# Side-chain changes in a nanobody against a Kwoniella ubiquitin-like protein

The target is a ubiquitin-like domain-containing protein from the fungus Kwoniella, and the sequence here may be just one domain of it.

Target sequence: MSPNKEIQVTLYEIKRVENGRPVCDNKPYPSTIRMNEKLEMLFNKWQKEREPETPLREFEFLLYQRRHDEPETGMTSGGGQSPNKGAIRLKGDQTPEQVHMQDGARIFVKREDLQCSTEQEPQVA

The site combines β-strands with neighbouring loops, and the binder is a nanobody (VHH).

Starting design: EVQLLESGGGEVQPGGSLRLSCAASGFTSDILDMSWYRQAPGKQREWVSVIFEGGGTNYAESVKGRFTISRDNAKNTLYLQMSSLRAEDTAVYYCTSLGVGRSPSVPFELYWGQGTLVTVKP

The predicted pose of the binder on its target:
């Protein structure tokens, strides 16, 4: 992928946790970024449009992206996938190229002080 | 139970058209987007197109101008109208949806259909 190629990305904000369940902003934030641009450009644009009252430094940005060489395993009809596996915490000084971001990427945004349960659902043997 | 069922795949000549459908059922939480992905033999899965809850759409550059994503909210059915098909469009096409997660450690859930094969003859 060319370093100056523009890709489509979407940011989804986790606003809070209620009764152990994340509550997301219902309005996705679709945007674009060039593969060689710093992610801070995208994050600032998002922050100014969606959370102008909260400094950017108070948010964290998470990329969930399945590796391209990872095979699908098990039955997947209707099944959900955990976003925590393979999640990459993004930094503003990185570029999409440096983190191997793919076109159509989904980025999850939450306040750094927002606590989600660290308990995982029990694995079924 | 959440289910995504694709249909409409088949064989087509170069320059031809196909319309893919994806019937969605069983969702109990908000759907944030619905998307098409594809995977050609020996290649990584790639994003094709997305339609958001509000109706906005985006496309991969390789299909822009040739493919159109749409959704019938009354039937809860996602479509992909494909035209000007090329050999490189040969792939298994997957319908996906992104929903709000139902557990404390999973902020979202991604569902996949089983796929429908599109073959563009050389």
């Amino acid at each position: 992928m060319s370093p100056n190629k523009e890709i489509q990305v979407t940011l989804y904000e986790i606003k809070r946790v209620e009764n152990g369940r994340p509550v997301c902003d219902n309005k996705p934030y679709p945007s674009t970024i060039r593969m060689n641009e710093k992610l801070e450009m995208l994050f600032n644009k998002w922050q100014k449009e969606r959370e102008p009252e909260t400094p950017l430094r108070e948010f964290e940005f998470l990329l969930y992206q399945r590796r391209h060489d990872e095979p699908e395993t098990g039955m997947t009809s209707g099944g959900g996938q955990s976003p925590n596996k393979g999640a990459i915490r993004l930094k503003g000084d990185q570029t999409p190229e440096q983190v191997h971001m793919q076109d159509g990427a989904r980025i999850f945004v939450k306040r750094e002080d927002l606590q989600c349960s660290t308990e995982q659902e029990p694995q079924v043997a | 139970e959440v289910q995504l069922l694709e249909s409409g795949g088949g064989e087509v000549q170069p320059g031809g058209s196909l319309r893919l459908s994806c019937a969605a059922s069983g969702f109990t939480s908000d759907i944030l987007d619905m998307s098409w992905y594809r995977q050609a033999p020996g290649k990584q899965r790639e994003w094709v197109s997305v339609i958001f809850e509000g109706g906005g759409t985006n496309y991969a550059e390789s299909v822009k101008g040739r493919f159109t994503i749409s959704r019938d909210n009354a039937k809860n059915t996602l479509y992909l109208q494909m035209s000007s098909l090329r050999a490189e469009d040969t792939a298994v096409y997957y319908c996906t949806s992104l929903g709000v997660g139902r557990s404390p450690s999973v902020p979202f859930e991604l569902y996949w259909g089983q796929g429908t094969l599109v073959t563009v003859k050389p």

The target's strands present Thr10, Tyr12, Pro22, Tyr64, Arg106 and Phe108, among others, and its loops include a glycine-rich stretch around Gly80. Numbering runs sequentially along each chain and follows no antibody scheme.

All structures and effects on binding come from a prediction model, so they are plausible estimates and not measurements. Each round alters the best design so far, called the reference, and is compared with it.

## Round 1: D33Q

D33Q, in CDR1, is predicted to bind far more weakly. The binder's Asp33 forms a hydrogen bond to target Tyr12 and a salt bridge with target Arg106. With glutamine, no reliable pose emerges, probably because the longer, neutral side chain cannot reproduce that pairing.

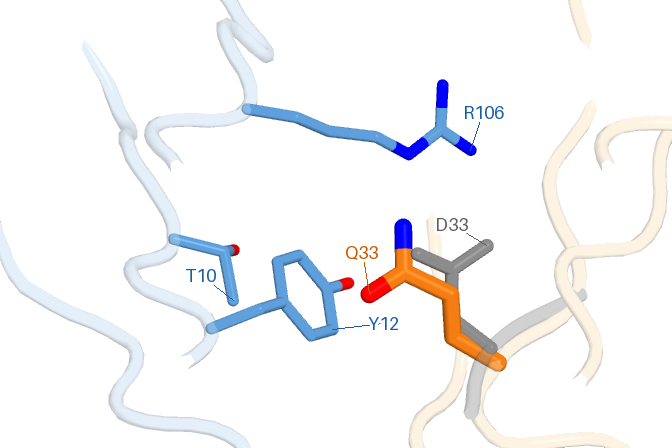
D33Q laid onto the reference pose near target Thr10, Tyr12 and Arg106, with the old side chain gray, the new one orange and target residues blue. Each close-up shows one of several predicted models, with close polar atoms joined by dashes; some don't hold up in repeat predictions, and the text doesn't count them.

## Round 2: S103R and S105N

Together, the CDR3 changes S103R and S105N are predicted to be neutral. Arg103 only grazes target Gly20, much as serine did, while Asn105 trades a faint contact with target Ser117 for packing against Glu119. The pose shifts and binder Phe108 reaches target Pro22, but with no net benefit the pair is set aside.

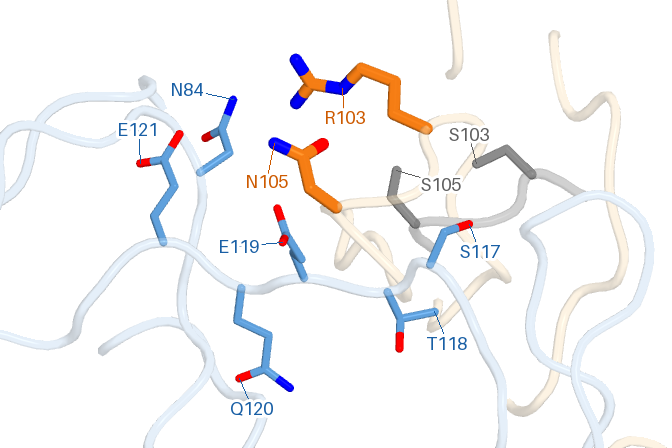
S103R and S105N with target Asn84 and Ser117 through Glu121.

## Round 3: S103R and P107L

Pairing S103R with P107L, also in CDR3, ranks higher, and both enter the reference. Pro107 lay against target Ile14, Pro22 and Pro83; leucine keeps Pro22 and reaches Cys116 and Thr118. As the pose adjusts, binder Phe108 gains target Pro22 and binder Pro104 leaves target Gly20. Arg103 still makes little contact, so leucine's nonpolar reach is a plausible explanation, though this round does not separate the two changes.

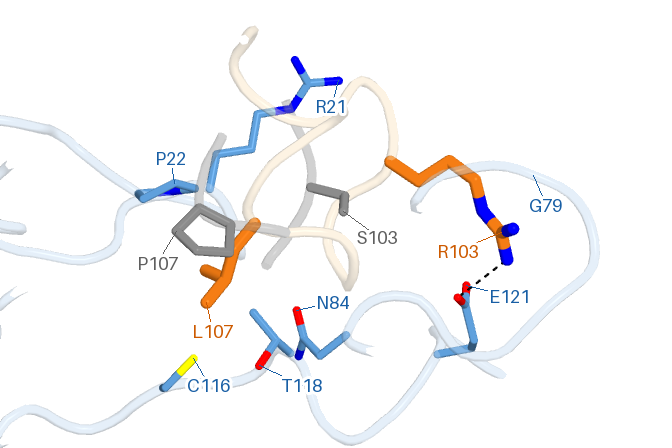
S103R and P107L among target residues including Arg21, Pro22, Cys116 and Thr118.

## Round 4: L32Y

L32Y, in CDR1, is predicted to bind worse. In the current reference, Leu32 only brushes target Tyr12 and Cys24. Tyrosine packs against both, but the binder moves and its Val100 loses target Pro22. The larger ring may gain local contact at the expense of the overall fit, and leucine stays.

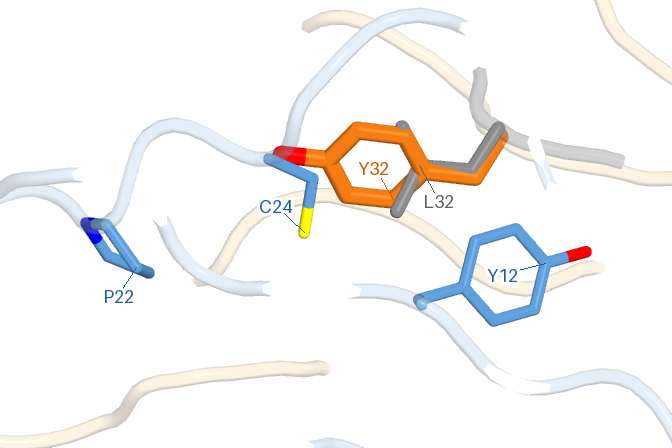
L32Y beside target Tyr12, Pro22 and Cys24.

## Round 5: D33Q

On the updated reference, D33Q again ranks far lower. Asp33 still links target Tyr12 and Arg106, and without it the model cannot place the binder with confidence. The altered CDR3 apparently cannot compensate for the missing carboxylate.

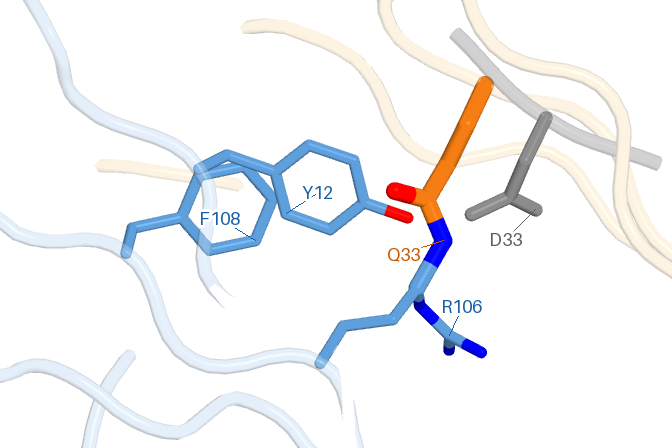
D33Q with target Tyr12, Arg106 and Phe108.

## Round 6: F52M and G101R

Combining F52M in CDR2 with G101R in CDR3 is predicted to be strongly deleterious. Phe52 rests on target Thr10, Tyr12, Pro28 and Pro30, while the backbone of Gly101 hydrogen-bonds to target Arg21. The variant has no dependable pose. Losing the flat ring, placing a bulky cation near the target's arginine, or both could be responsible.

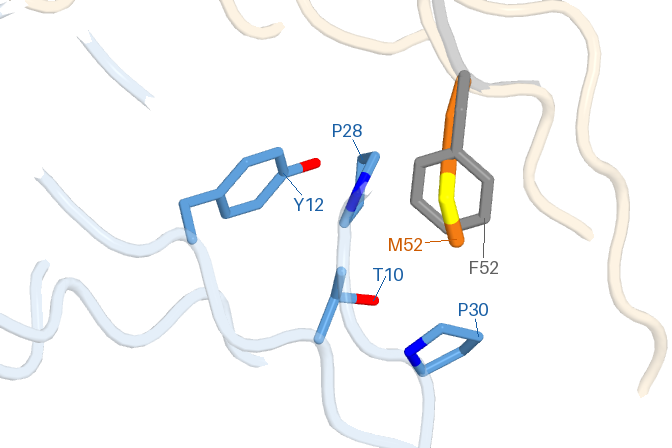
F52M with target Thr10, Tyr12, Pro28 and Pro30.

## Round 7: G101Q

G101Q alone is predicted to bind much worse. The backbone hydrogen bond to target Arg21 disappears, and glutamine finds no lasting partner. In the shifted pose, binder Phe108 loses target Cys24, and new links from binder Asp30 and Arg45 to target Arg21 and Gln102 do not make up the difference. Glycine probably allows a loop shape or close approach that a side chain obstructs.

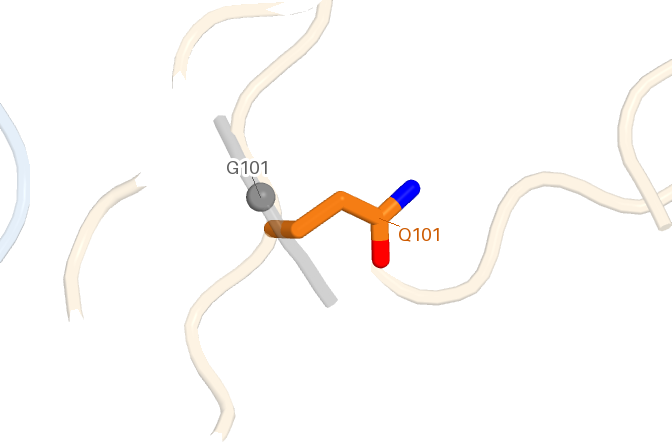
G101Q with the old binder laid onto the new pose and no target residue close enough to draw.

## Round 8: Y111D

Y111D, at the end of CDR3, ranks about level with the reference and is not kept. Tyr111 leans on target Thr76, whereas aspartate holds no steady contact. The pose shifts and binder Asp30 pairs with target Arg21, so either that gain offsets the loss or the ring contributes little.

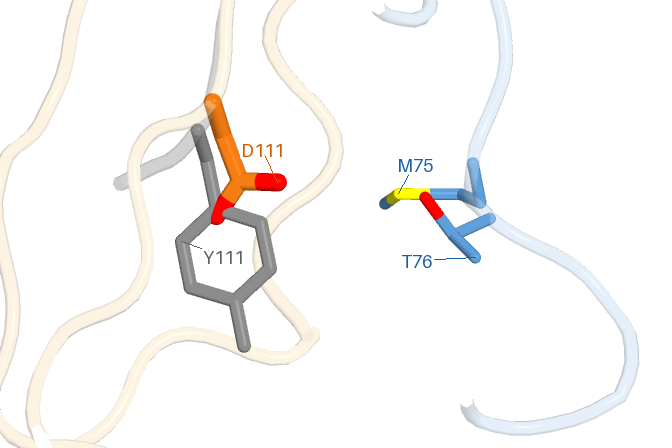
Y111D near target Met75 and Thr76.

## Round 9: L107N

Weaker binding is predicted for L107N. Leucine's packing against target Pro22, Cys116 and Thr118 is lost, the pose moves, and asparagine makes no consistent contact. Because the two side chains are similar in size, this patch seems to favor nonpolar character. Leu107 remains.

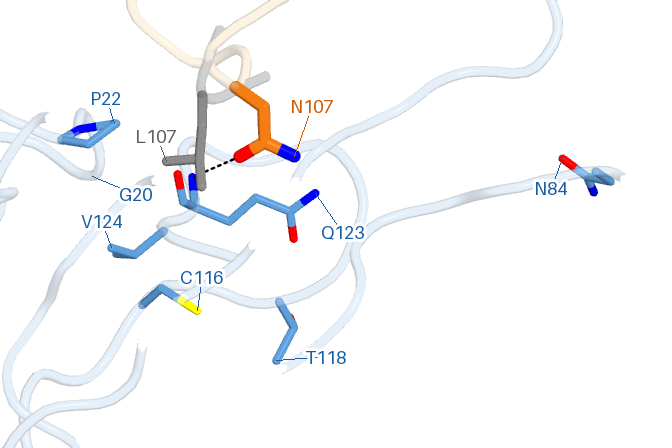
L107N amid target residues including Pro22, Cys116 and Thr118.

## Round 10: S35D

S35D, in CDR1, ranks lower. Ser35 scarcely reaches target Arg106, and aspartate forms a salt bridge with it. However, the pose shifts, and binder Leu98 loses target Tyr12 while binder Leu110 picks up target Arg66. The new ion pair may not repay the disturbed packing and the cost of stripping water from a charge.

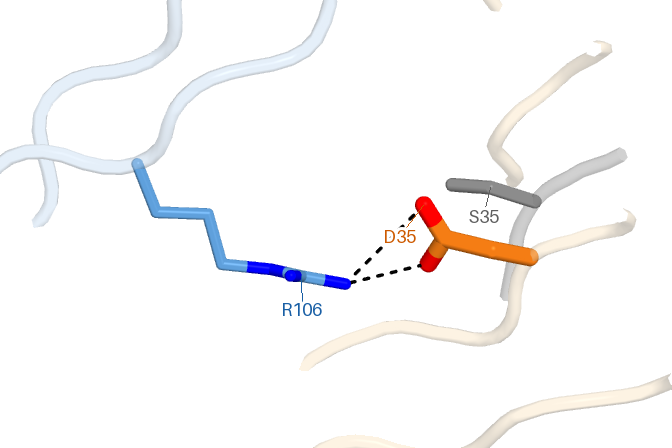
S35D next to target Arg106.

## Round 11: L98K

The CDR3 change L98K is predicted to be highly deleterious. Leu98 nestles against target Tyr12, Arg106 and Phe108, whereas the lysine variant yields no trustworthy pose. A likely reason is that it puts a positive charge into a largely nonpolar contact, right beside an arginine.

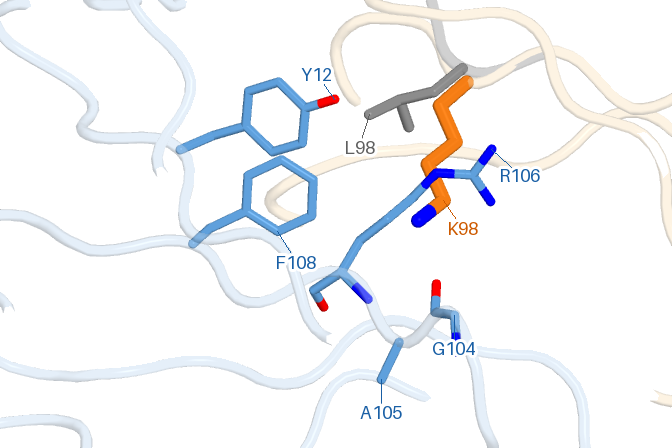
L98K laid onto the reference pose, with target residues including Tyr12, Arg106 and Phe108.

## Round 12: F52A

With F52A, the design ranks far lower. A methyl group cannot span the target surface of Thr10, Tyr12, Pro28 and Pro30 as the ring does, and no convincing pose remains. As a single change, this shows the importance of position 52 more directly than round 6.

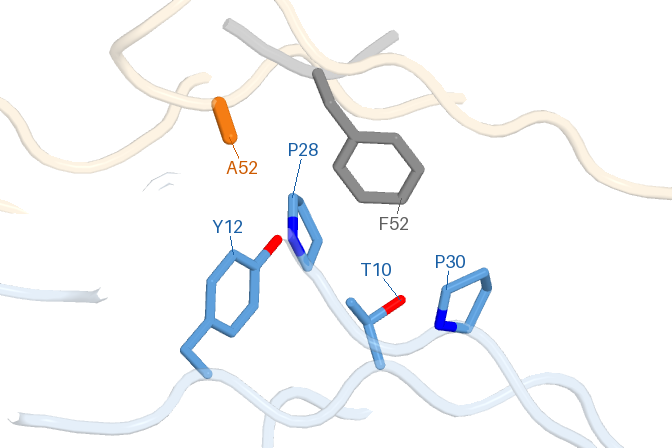
F52A opposite target Thr10, Tyr12, Pro28 and Pro30.

## Round 13: S97Y

S97Y, in CDR3, leaves predicted binding essentially unchanged. Ser97 lies at the margin of target Arg106, and tyrosine makes no stable target contact, although the pose shifts and binder Tyr111 meets target Gly80. The added bulk seems tolerated but unused, so serine stays.

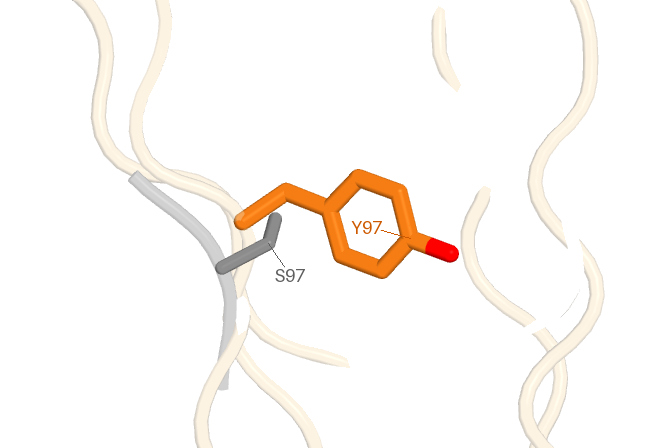
S97Y, with no target residue near enough to draw.

## Round 14: F52Y

F52Y is predicted to bind more tightly and becomes the reference. Tyrosine preserves the ring's packing on target Thr10, Tyr12, Pro28 and Pro30 and adds a hydrogen bond to Thr10, the likely source of the gain. Elsewhere, binder Pro104 regains target Gly20, while binder Val100 and Phe108 lose target Pro22, and the latter also loses target Ile14.

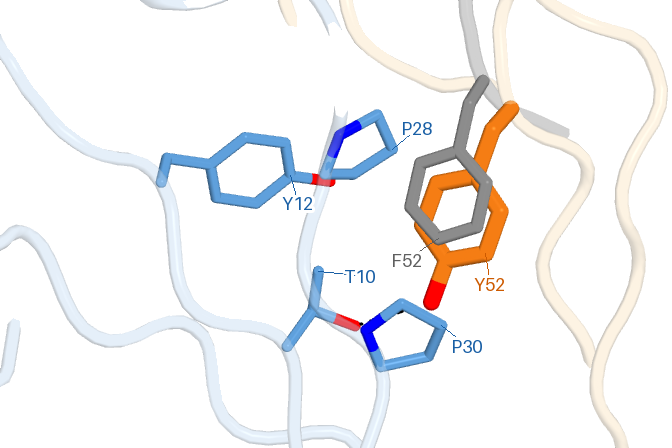
F52Y against target Thr10, Tyr12, Pro28 and Pro30.

## Round 15: L98Q and G101W

The CDR3 pair L98Q and G101W is predicted to bind far worse. In the reference, Leu98 contacts target Tyr12, Arg106 and Phe108, and the Gly101 backbone bonds to target Arg21; the variant cannot be reliably placed. Polarity at 98 and bulk at 101 are both plausible causes, and their effects cannot be separated here.

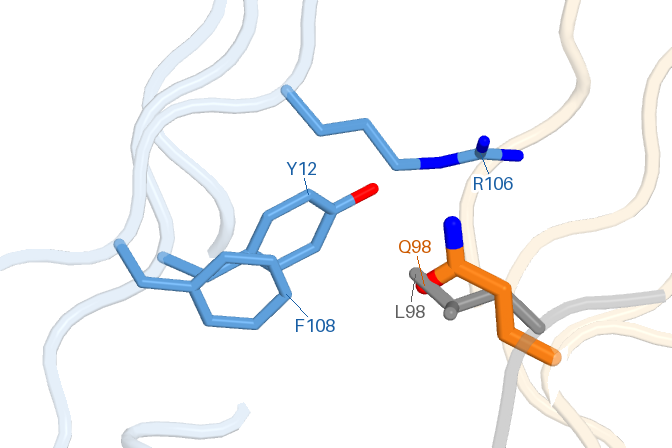
L98Q laid onto the reference pose near target Tyr12, Arg106 and Phe108.

## Round 16: L110E

L110E, in CDR3, is predicted to be beneficial and is carried forward. Leu110 only skims target Arg66 and Arg106, whereas glutamate forms a salt bridge with Arg106. Binder Val100 also recovers target Pro22. Unlike S35D, this change reaches the arginine without moving the binder, which may explain their opposite outcomes.

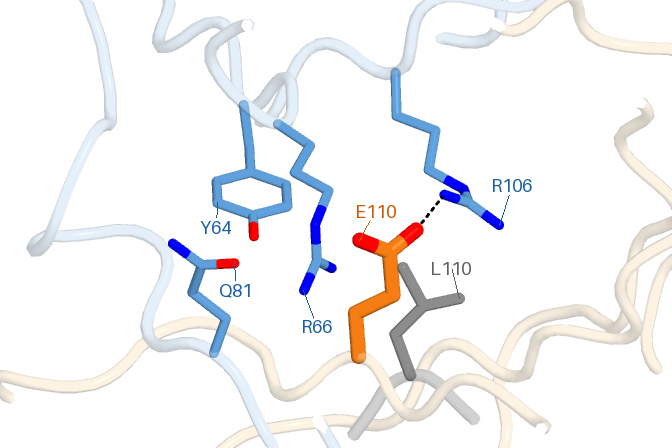
L110E with target Tyr64, Arg66, Gln81 and Arg106.

## Round 17: L98F

L98F ranks higher and joins the reference. By this stage Leu98 packs only against target Arg106; phenylalanine keeps that contact and extends to target Tyr64 and Phe108. A broad, nonpolar ring probably suits these aromatic neighbours and the arginine's flat face, consistent with the poor showing of lysine here.

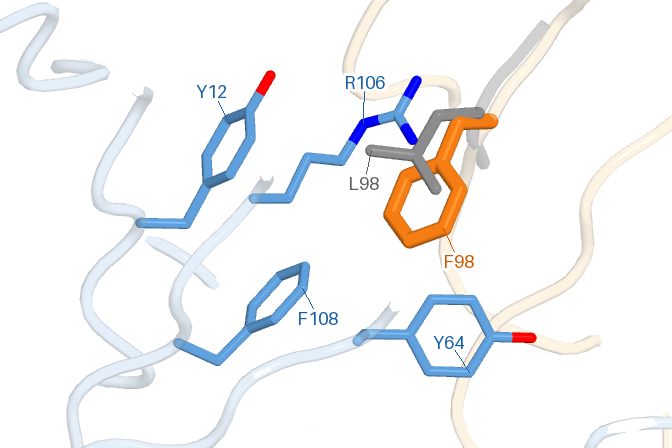
L98F among target Tyr12, Tyr64, Arg106 and Phe108.

## Round 18: P104Q

The prediction for P104Q, in CDR3, is neutral, and proline is retained. Pro104 makes only glancing contact with target Thr118. Gln104 forms a backbone hydrogen bond with target Ser117, while binder Tyr111 loses target Gly80. A peripheral hydrogen bond may add little because it competes with water.

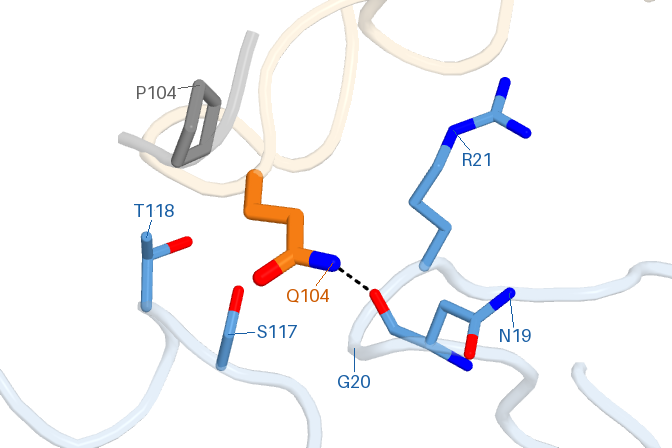
P104Q near target Asn19, Gly20, Arg21, Ser117 and Thr118.

## The resulting design

The best design overall is the reference from round 17, carrying F52Y, L98F, S103R, P107L and L110E. It ranks far higher than the start, and its interface is predicted with confidence.

Final sequence: EVQLLESGGGEVQPGGSLRLSCAASGFTSDILDMSWYRQAPGKQREWVSVIYEGGGTNYAESVKGRFTISRDNAKNTLYLQMSSLRAEDTAVYYCTSFGVGRRPSVLFEEYWGQGTLVTVKP

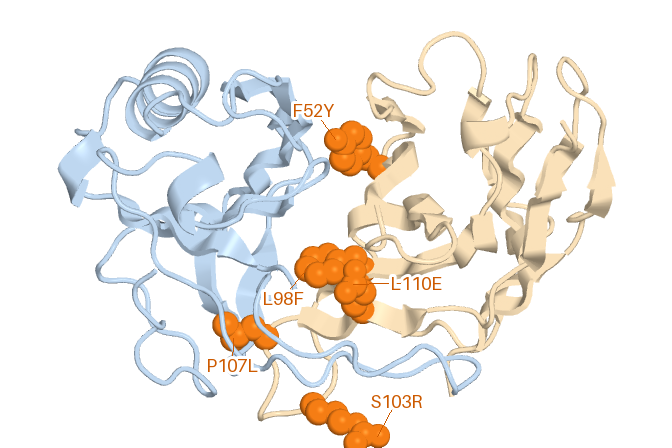
The whole final complex, with the target pale blue, the binder pale orange and the side chains that differ from the start as orange spheres.

## What this target wants from a binder

The predictions favor an interface centred on the target's strands. Target Arg106 is best met by two binder acids, Asp33 and Glu110, with Asp33 also bonding to target Tyr12. Two binder aromatics supply packing: Tyr52 covers target Thr10, Tyr12 and Pro28 and hydrogen-bonds to Thr10, while Phe98 lies against target Tyr64, Arg106 and Phe108.

Further along CDR3, the predictions favor glycine at 101, whose backbone bonds to target Arg21, and a nonpolar side chain such as leucine at 107, against target Pro22 and Cys116. Binder Trp47, Asn58 and Phe108 also contact the target, but no round tests them. Binder positions 97, 104 and 111 tolerate the changes tried, and the contribution of Arg103 is never isolated.

In the binder, the predictions argue against removing the charge at 33, losing the ring at 52, or placing a positive charge at 98 or a large side chain at 101. Less severely, they disfavor tyrosine at 32, aspartate at 35 and asparagine at 107. An extra contact alone is no guarantee of better predicted binding: it appears to help most when the central packing and pairing stay in place.